# Recognition of a restriction-modification subunit by a nanobody

A leucine projected from a helix of the target, subunit S of a bacterial type I restriction-modification system, offering a nonpolar surface amid charged side chains. A series of nanobody designs addressed this site, each compared with the best so far, here called the reference. All structures and binding effects were predicted by computation; none was measured.

Target sequence: MSRGKVAHESARARLARHLRGERALRGLSQEALADLALLHRTYVGSIERCERNVSLDNVERLARALNVDIADLLAAD

Starting nanobody: QLQLVESGGGLVQAGGSMRLSCAASRNVRFRTAGWHRQAPGKQRELVAQILRRSTSYADSVKGRFTISRDNTKNTVYLQMNSLKVEDTAVYYCAAVELLTSELYWGQGTQVTVSS

Predicted complex (target, then binder):
Amino acid sequence: MSRGKVAHESARARLARHLRGERALRGLSQEALADLALLHRTYVGSIERCERNVSLDNVERLARALNVDIADLLAAD
Amino acid sequence: QLQLVESGGGLVQAGGSMRLSCAASRNVRFRTAGWHRQAPGKQRELVAQILRRSTSYADSVKGRFTISRDNTKNTVYLQMNSLKVEDTAVYYCAAVELLTSELYWGQGTQVTVSS
Repeated sequence: MSRGKVAHESARARLARHLRGERALRGLSQEALADLALLHRTYVGSIERCERNVSLDNVERLARALNVDIADLLAAD
Repeated sequence: QLQLVESGGGLVQAGGSMRLSCAASRNVRFRTAGWHRQAPGKQRELVAQILRRSTSYADSVKGRFTISRDNTKNTVYLQMNSLKVEDTAVYYCAAVELLTSELYWGQGTQVTVSS
């Protein structure tokens, strides 16, 4: 199984990838997700471009808005 | 080209049960999968999702619908119990590919709940 052989993915890239997938499944724009998470309207976009050091509290806000466990936003696959 | 294929829809009486299945046309791995539905004249809504072992449901189906997956068959299921006329809709399987984060949709299967 190839899971243990993937290149190292930064924490920002991993969060970006997971947010993109969860947003897409729900049909949410970046701004719509930010609104649901009570974050500034550009916040999700900056995360998905790997431009932001996201606080743990803001990851939690995103997880709650998506109704997923915080671990699922951060987990390696 | 990758496609998701739903099966299991049809006509059922209120109070009844139905199980939908969704399989990929080729062997790929999905991170998140879910079921959407679209009733006549309404917008498509996410009713259930599964991410690894975590599940979540729309309030309108909690306690009645169960999403599950069989990774060995690369298949996602929706068990629908205690069906109501309001559950009548076209049901769509959706899944996010593990490595690309691309979203794929099925073609939809009709579920009709008669009173």

Residues are numbered sequentially along each chain, without an antibody numbering scheme. The target's leucine, Leu25, shared a helical stretch with Arg17, His18, Gly21 and Glu22, while a second segment, from Asn67 to Asp77, completed the site. The binder met this surface with its three recognition loops, CDR1 to CDR3, and part of its framework.

## The flanks at target Asn67 and Arg17

The first design combined Ser56→Thr and Ser101→Gln. Binder Ser56, in CDR2, rested against target Asn67, while Ser101, in CDR3, touched target Arg17 and hydrogen-bonded to its backbone. When both substitutions were introduced, the predicted complex was essentially no different, and the starting design remained the reference. Thr56 gained a bond to the Asn67 backbone and Gln101 lost the one to Arg17, changes that may have offset each other.

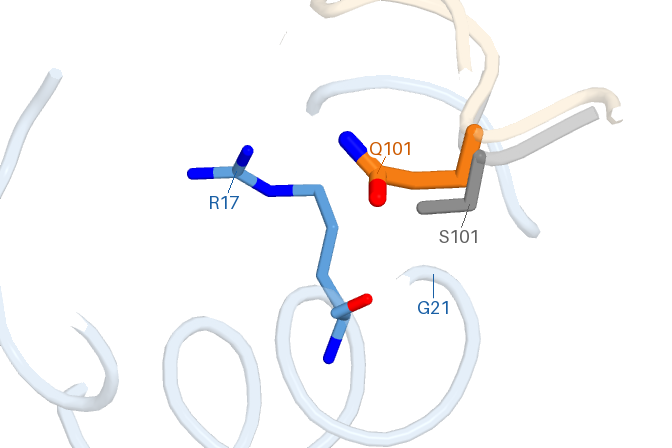
Ser101→Gln beside target Arg17 and Gly21, with the old side chain in gray, the new one in orange and target residues in blue. Dashes in these pictures mark polar contacts in a single prediction; the text goes by what most predictions agree on, which may be fewer bonds.

Ala33→Val was paired with Ser56→His. Binder Ala33, in CDR1, grazed target Leu25, and Ser56 lay against target Asn67. The modelled interaction lost a great deal of strength against the reference, and the pair was dropped. No reliable binding geometry emerged. Either larger side chain might have crowded its surroundings, but this design could not separate them.

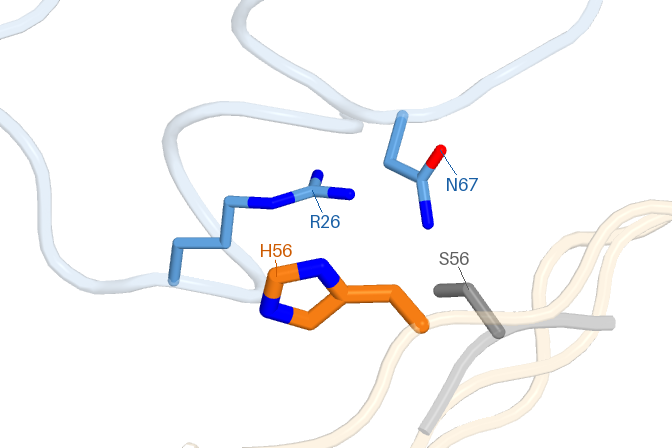
Ser56→His with target Arg26 and Asn67.

Leu99→Arg altered a CDR3 residue that only brushed target Arg17. The computed effect was a tighter hold on the target, and this design became the reference. The new arginine made equally marginal contact with Arg17, so the contacts did not explain the gain.

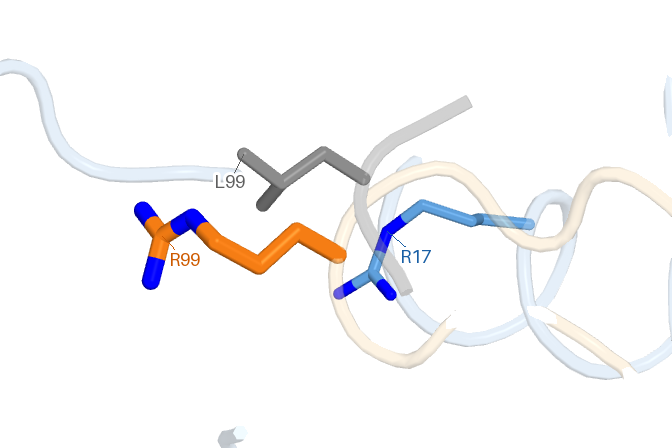
Leu99→Arg near target Arg17.

## CDR1 and the target helix

Arg31→Leu replaced a CDR1 arginine that formed salt bridges with target Glu22 and Asp77, lay against His18, and hydrogen-bonded to His18 and the Asp72 backbone. The substitution produced tighter predicted binding and was carried forward. Leu31 kept only the packing against His18. Binder Arg52 gained a bond to that histidine and Leu51 met target Glu22, although binder Gln49 lost hydrogen bonds. Burying a charge means stripping away water, and the arginine's salt bridges may not have repaid that cost.

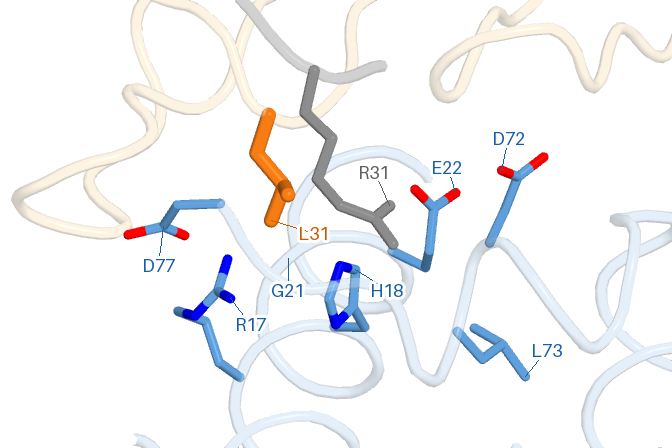
Arg31→Leu among target residues including His18, Glu22, Asp72 and Asp77.

Gly34→Ile added a side chain where CDR1 made glancing contact with target Leu25. It was predicted to weaken the complex severely and was not kept. The binder could no longer be placed with confidence, possibly because a branched side chain had no room there.

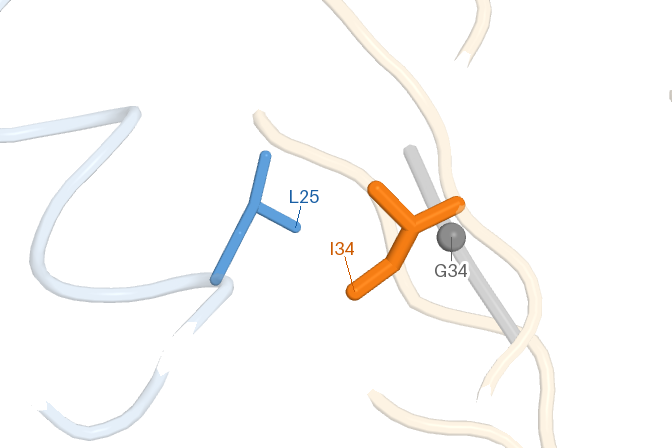
Gly34→Ile with target Leu25.

Thr32→Leu changed a CDR1 residue that sat against target Gly21, Glu22 and Leu25 and hydrogen-bonded to Glu22. The computed affinity held steady, and the reference stood. Leu32 covered the same residues without the bond, while binder Gln49 acquired its own bond to Glu22. The threonine hydroxyl therefore seemed replaceable in this setting.

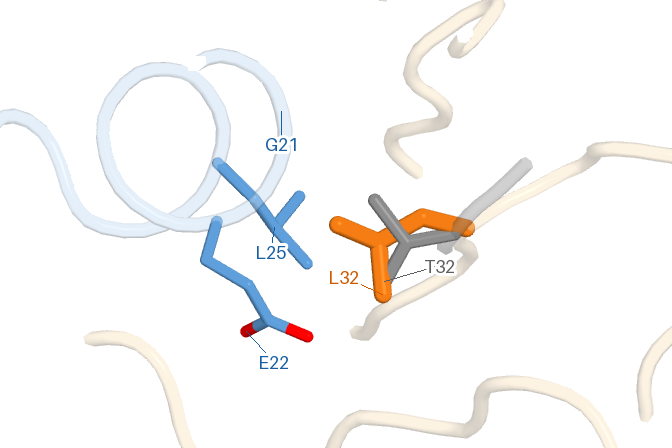
Thr32→Leu against target Gly21, Glu22 and Leu25.

Leu31→Glu and Ser54→Lys came together. Binder Leu31 leaned on target His18, while Ser54, in CDR2, touched target Val68 and hydrogen-bonded to Asp72 and the Asp69 backbone. When the pair was introduced, the modelled complex was weaker, and neither was retained. Glu31 formed a salt bridge with target Arg17 and a bond to His18, but lay close to the negative Glu22. Lys54 traded the serine's bonds for a salt bridge with Asp72. Repulsion, the lost bonds or both could have been responsible.

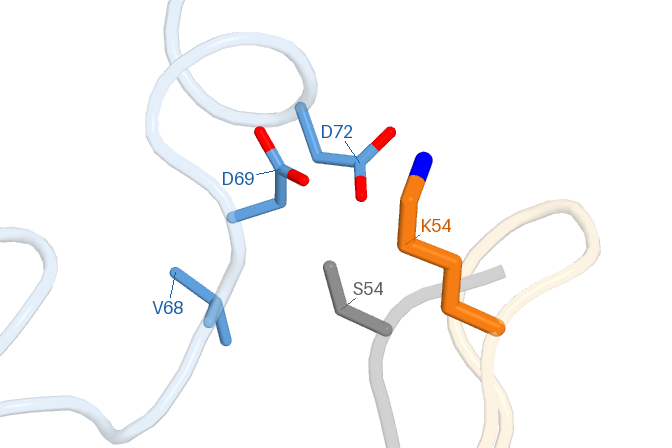
Ser54→Lys beside target Val68, Asp69 and Asp72.

Gly34→Phe returned to the binder glycine that skimmed target Leu25. The predicted interaction fell far below that of the reference, so glycine stayed. As with isoleucine, no dependable arrangement of the complex was found, suggesting that this position could not accommodate bulk, whether branched or aromatic.

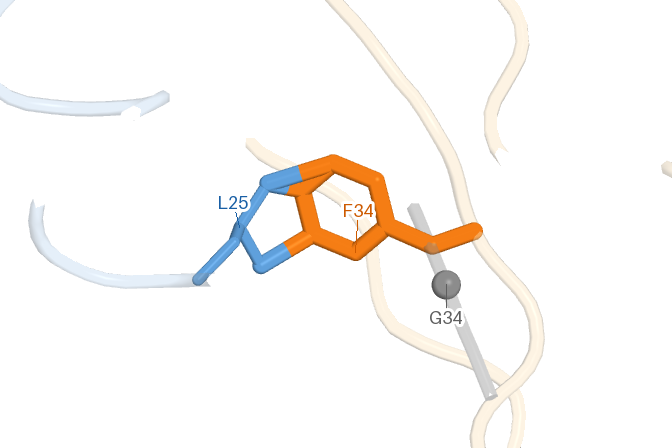
Gly34→Phe with target Leu25.

## CDR2 between target His18 and Asp72

Leu51→Gly and Arg52→Leu changed adjacent CDR2 residues. Leu51 contacted target His18, Glu22, Val68 and Asp72. Arg52 lay along target His18, Asp72 and Ala75, bonded to His18 and the backbone of Asp72 and Ala76, and approached the positive Arg17. Together the substitutions produced tighter computed binding, and both entered the reference. Gly51 scarcely reached Asp72, while Leu52 nestled against His18 and Ala75 and bonded to Asp72 through its own backbone. Relief of charge repulsion or crowding was plausible, but neither substitution could be credited alone.

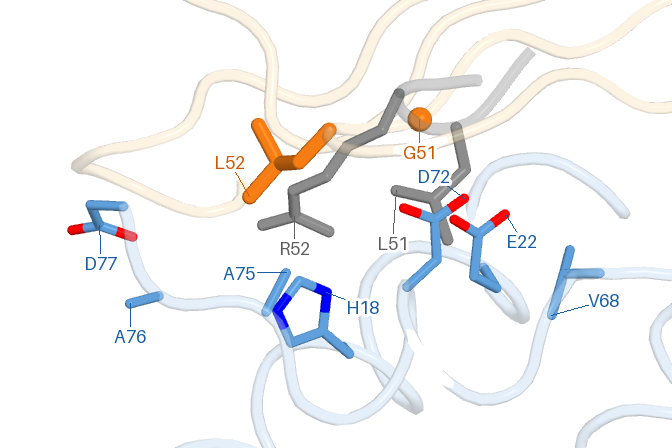
Leu51→Gly and Arg52→Leu among target residues including His18, Glu22, Val68, Asp72 and Ala75.

Gln49→Lys replaced a CDR2 amide that now hydrogen-bonded to target Glu22 and touched Leu25. It was predicted to weaken the complex greatly and was set aside. Lys49 formed salt bridges with target Glu22 and Asp72 while lying against Leu25 and Val68. Confining a charge beside these nonpolar groups probably cost more than the ion pairs returned.

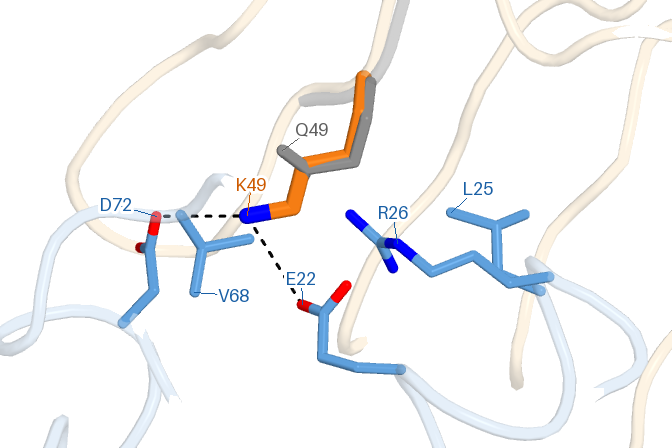
Gln49→Lys with target Glu22, Leu25, Arg26, Val68 and Asp72.

Gly51→Thr restored a side chain where the binder had only faint contact with target Asp72. The predicted affinity stayed about level, leaving the reference unchanged. Thr51 touched target Val68 and bonded to Asp72, and binder Gln49 gained hydrogen bonds, but Leu52 lost its backbone bond to Asp72. The rearrangement apparently brought no net benefit.

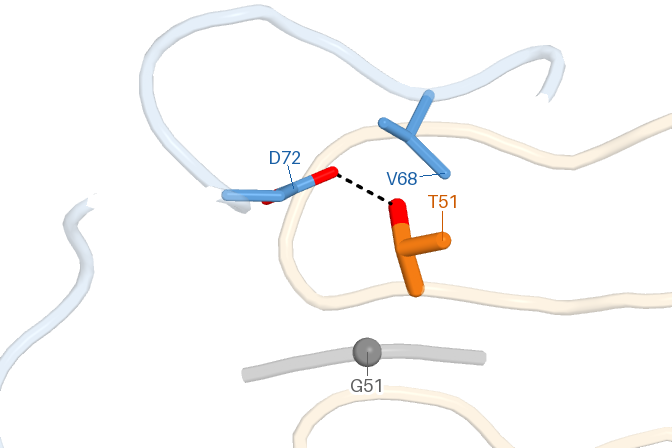
Gly51→Thr beside target Val68 and Asp72.

## The surface from target Leu25 to Arg17

Ala33→Thr enlarged a CDR1 residue at the fringe of target Leu25. When it was introduced, the modelled complex was far weaker, and alanine was retained. Thr33 still hardly met Leu25, and although some contacts appeared elsewhere, binder Leu31, Thr32 and Leu52 all lost interactions. A β-branched residue may have displaced the loop, a reading consistent with the earlier design containing Val33.

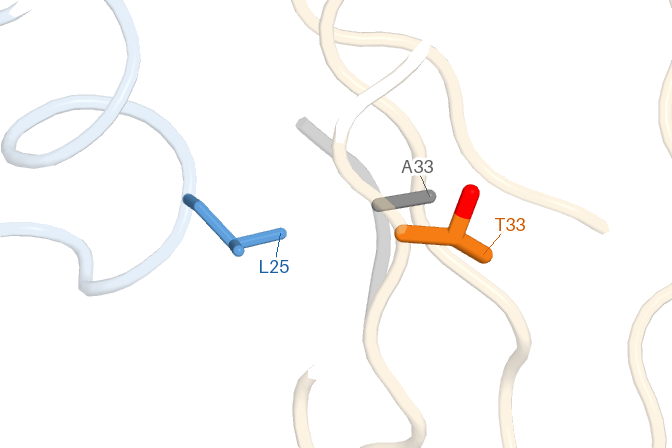
Ala33→Thr near target Leu25.

Leu98→Ser changed a CDR3 residue resting on target Asp77. The computed interaction kept roughly the strength of the reference and did not displace it. Ser98 hydrogen-bonded to target Arg17 and Asp77, suggesting that polar bonds could stand in for packing at this charged edge.

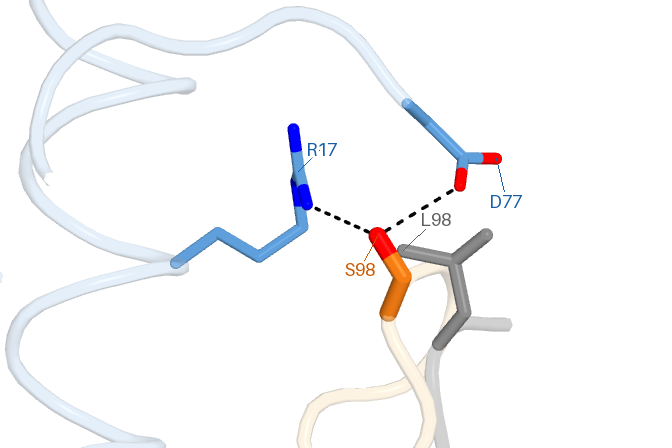
Leu98→Ser with target Arg17 and Asp77.

Thr32→Val was combined with Leu52→Ser. Binder Thr32 bonded to target Glu22 and touched both it and Leu25; binder Leu52 covered target His18 and Ala75, with its backbone bonded to Asp72. The predicted effect was a much looser hold, and the pair was discarded. Val32 kept the packing without the bond, while Ser52 bonded to Asp72 but left His18 and Ala75. Because Leu32 had been tolerated without a hydroxyl, the loss of Leu52 seemed the likelier cause, though it was not isolated.

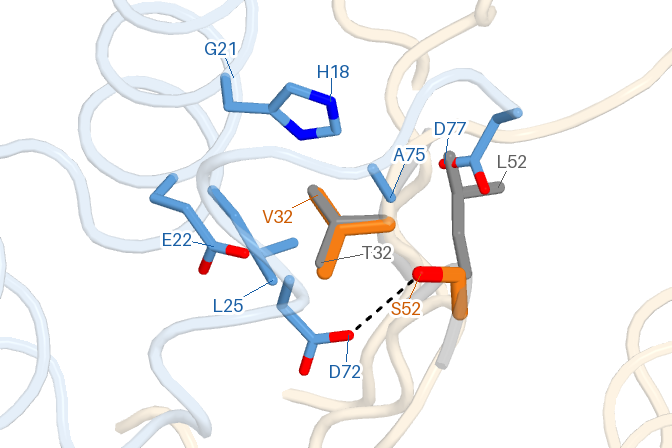
Thr32→Val and Leu52→Ser among target residues including His18, Glu22, Leu25, Asp72 and Ala75.

Val96→Thr exchanged a methyl for a hydroxyl where CDR3 lay over target Gly21. It produced weaker modelled binding, so valine remained. Thr96 made the same contact, leaving no visible explanation, although a hydroxyl might have been costly to bury against the helix without a partner.

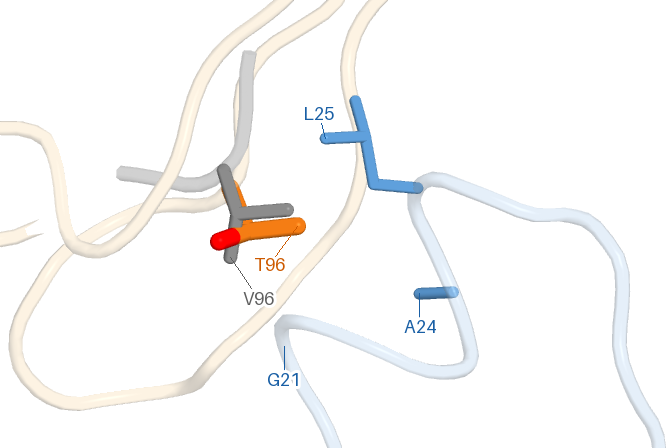
Val96→Thr beside target Gly21, Ala24 and Leu25.

Leu31→Thr and Leu52→Tyr replaced the binder leucines flanking target His18, the former also touching Arg17 and the latter Ala75. The pair was predicted to weaken the complex and was not adopted. Thr31 made only slight contact with His18, and Tyr52 kept just the backbone bond to target Asp72. Poorer packing around the histidine was the likely cause, with each substitution's share unknown.

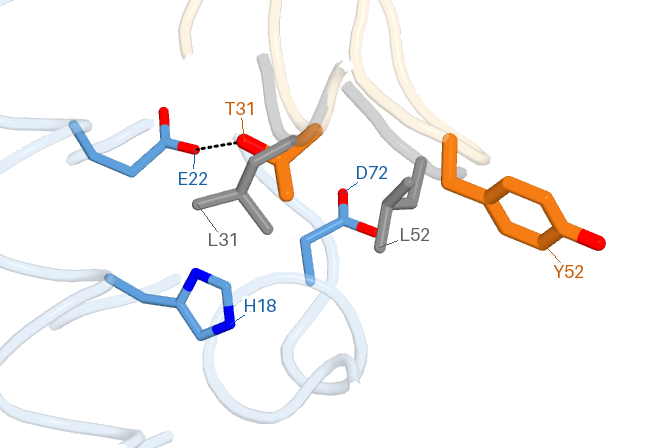
Leu31→Thr and Leu52→Tyr with target His18, Glu22 and Asp72, the old binder superimposed on the new pose.

Thr32→Asn put an amide in place of the binder threonine that bonded to target Glu22 and fitted against Glu22 and Leu25. The computed affinity declined, and threonine was kept. Asn32 preserved the bond but not the packing, and binder Leu31 slipped from target His18. Taken with the leucine result, this suggested that nonpolar contact mattered more here than the hydrogen bond.

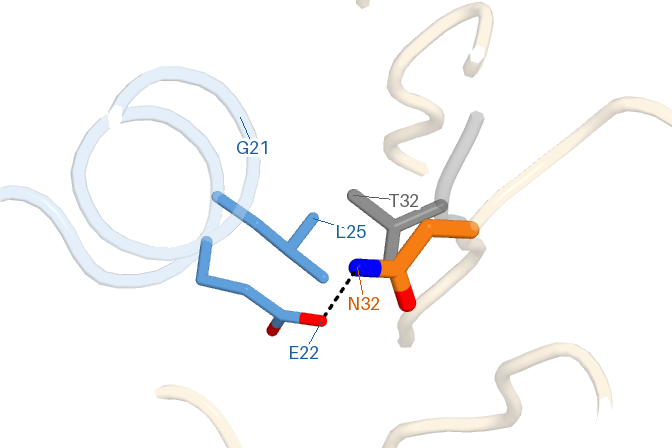
Thr32→Asn with target Gly21, Glu22 and Leu25.

Leu31→Gln replaced the binder leucine lying against target Arg17 and His18. When it was introduced, the predicted complex was weaker, and the reference stood. Gln31 still touched His18 and added hydrogen bonds to it and to target Glu22. As with arginine, these polar contacts probably failed to compensate for lost hydration.

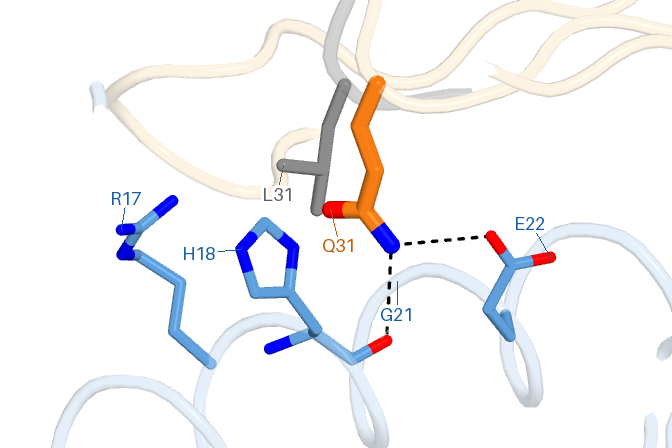
Leu31→Gln beside target Arg17, His18, Gly21 and Glu22.

## The interface as a whole

The best design carried Arg31→Leu, Leu51→Gly, Arg52→Leu and Leu99→Arg. Its predicted binding was far better than that of the starting nanobody, and its interface was modelled with confidence.

Best design: QLQLVESGGGLVQAGGSMRLSCAASRNVRFLTAGWHRQAPGKQRELVAQIGLRSTSYADSVKGRFTISRDNTKNTVYLQMNSLKVEDTAVYYCAAVELRTSELYWGQGTQVTVSS

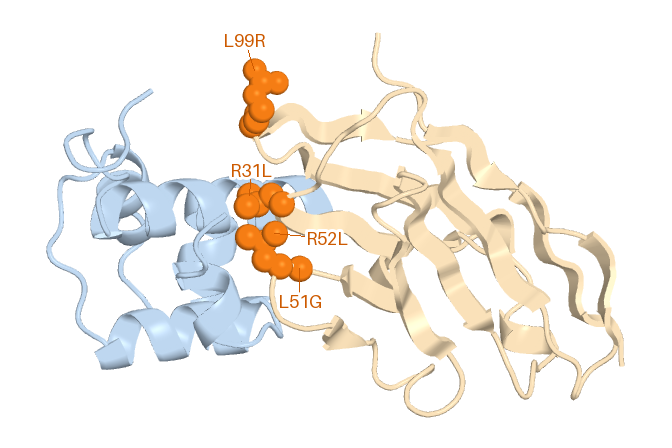
The whole complex, with the target in pale blue, the binder in pale orange and side chains that differ from the start as orange spheres.

Despite the target's many charges, the predictions favored aliphatic packing along its helix. Binder Leu31 and Leu52 flanked target His18, binder Val96 covered target Gly21, and binder Thr32, Leu46 and Gln49 gathered around target Leu25. Position 32 accepted threonine or leucine, both of which maintained that packing.

The favored polar contacts came largely from uncharged groups. Binder Thr32 and Gln49 bonded to target Glu22, while Ser54 and the CDR2 backbone held target Asp72. Binder His36 and Ser56 bonded to the target backbone at Leu25 and Asn67, respectively. Binder position 51 accepted glycine or threonine, position 98 accepted leucine or serine, and position 99 favored arginine over leucine for no evident structural reason.

The predictions argued against enlarging binder Ala33 or Gly34, placing lysine at position 49, or making positions 31 and 96 polar. They favored a close, uncharged fit around target His18 and Leu25 over additional salt bridges and hydrogen bonds.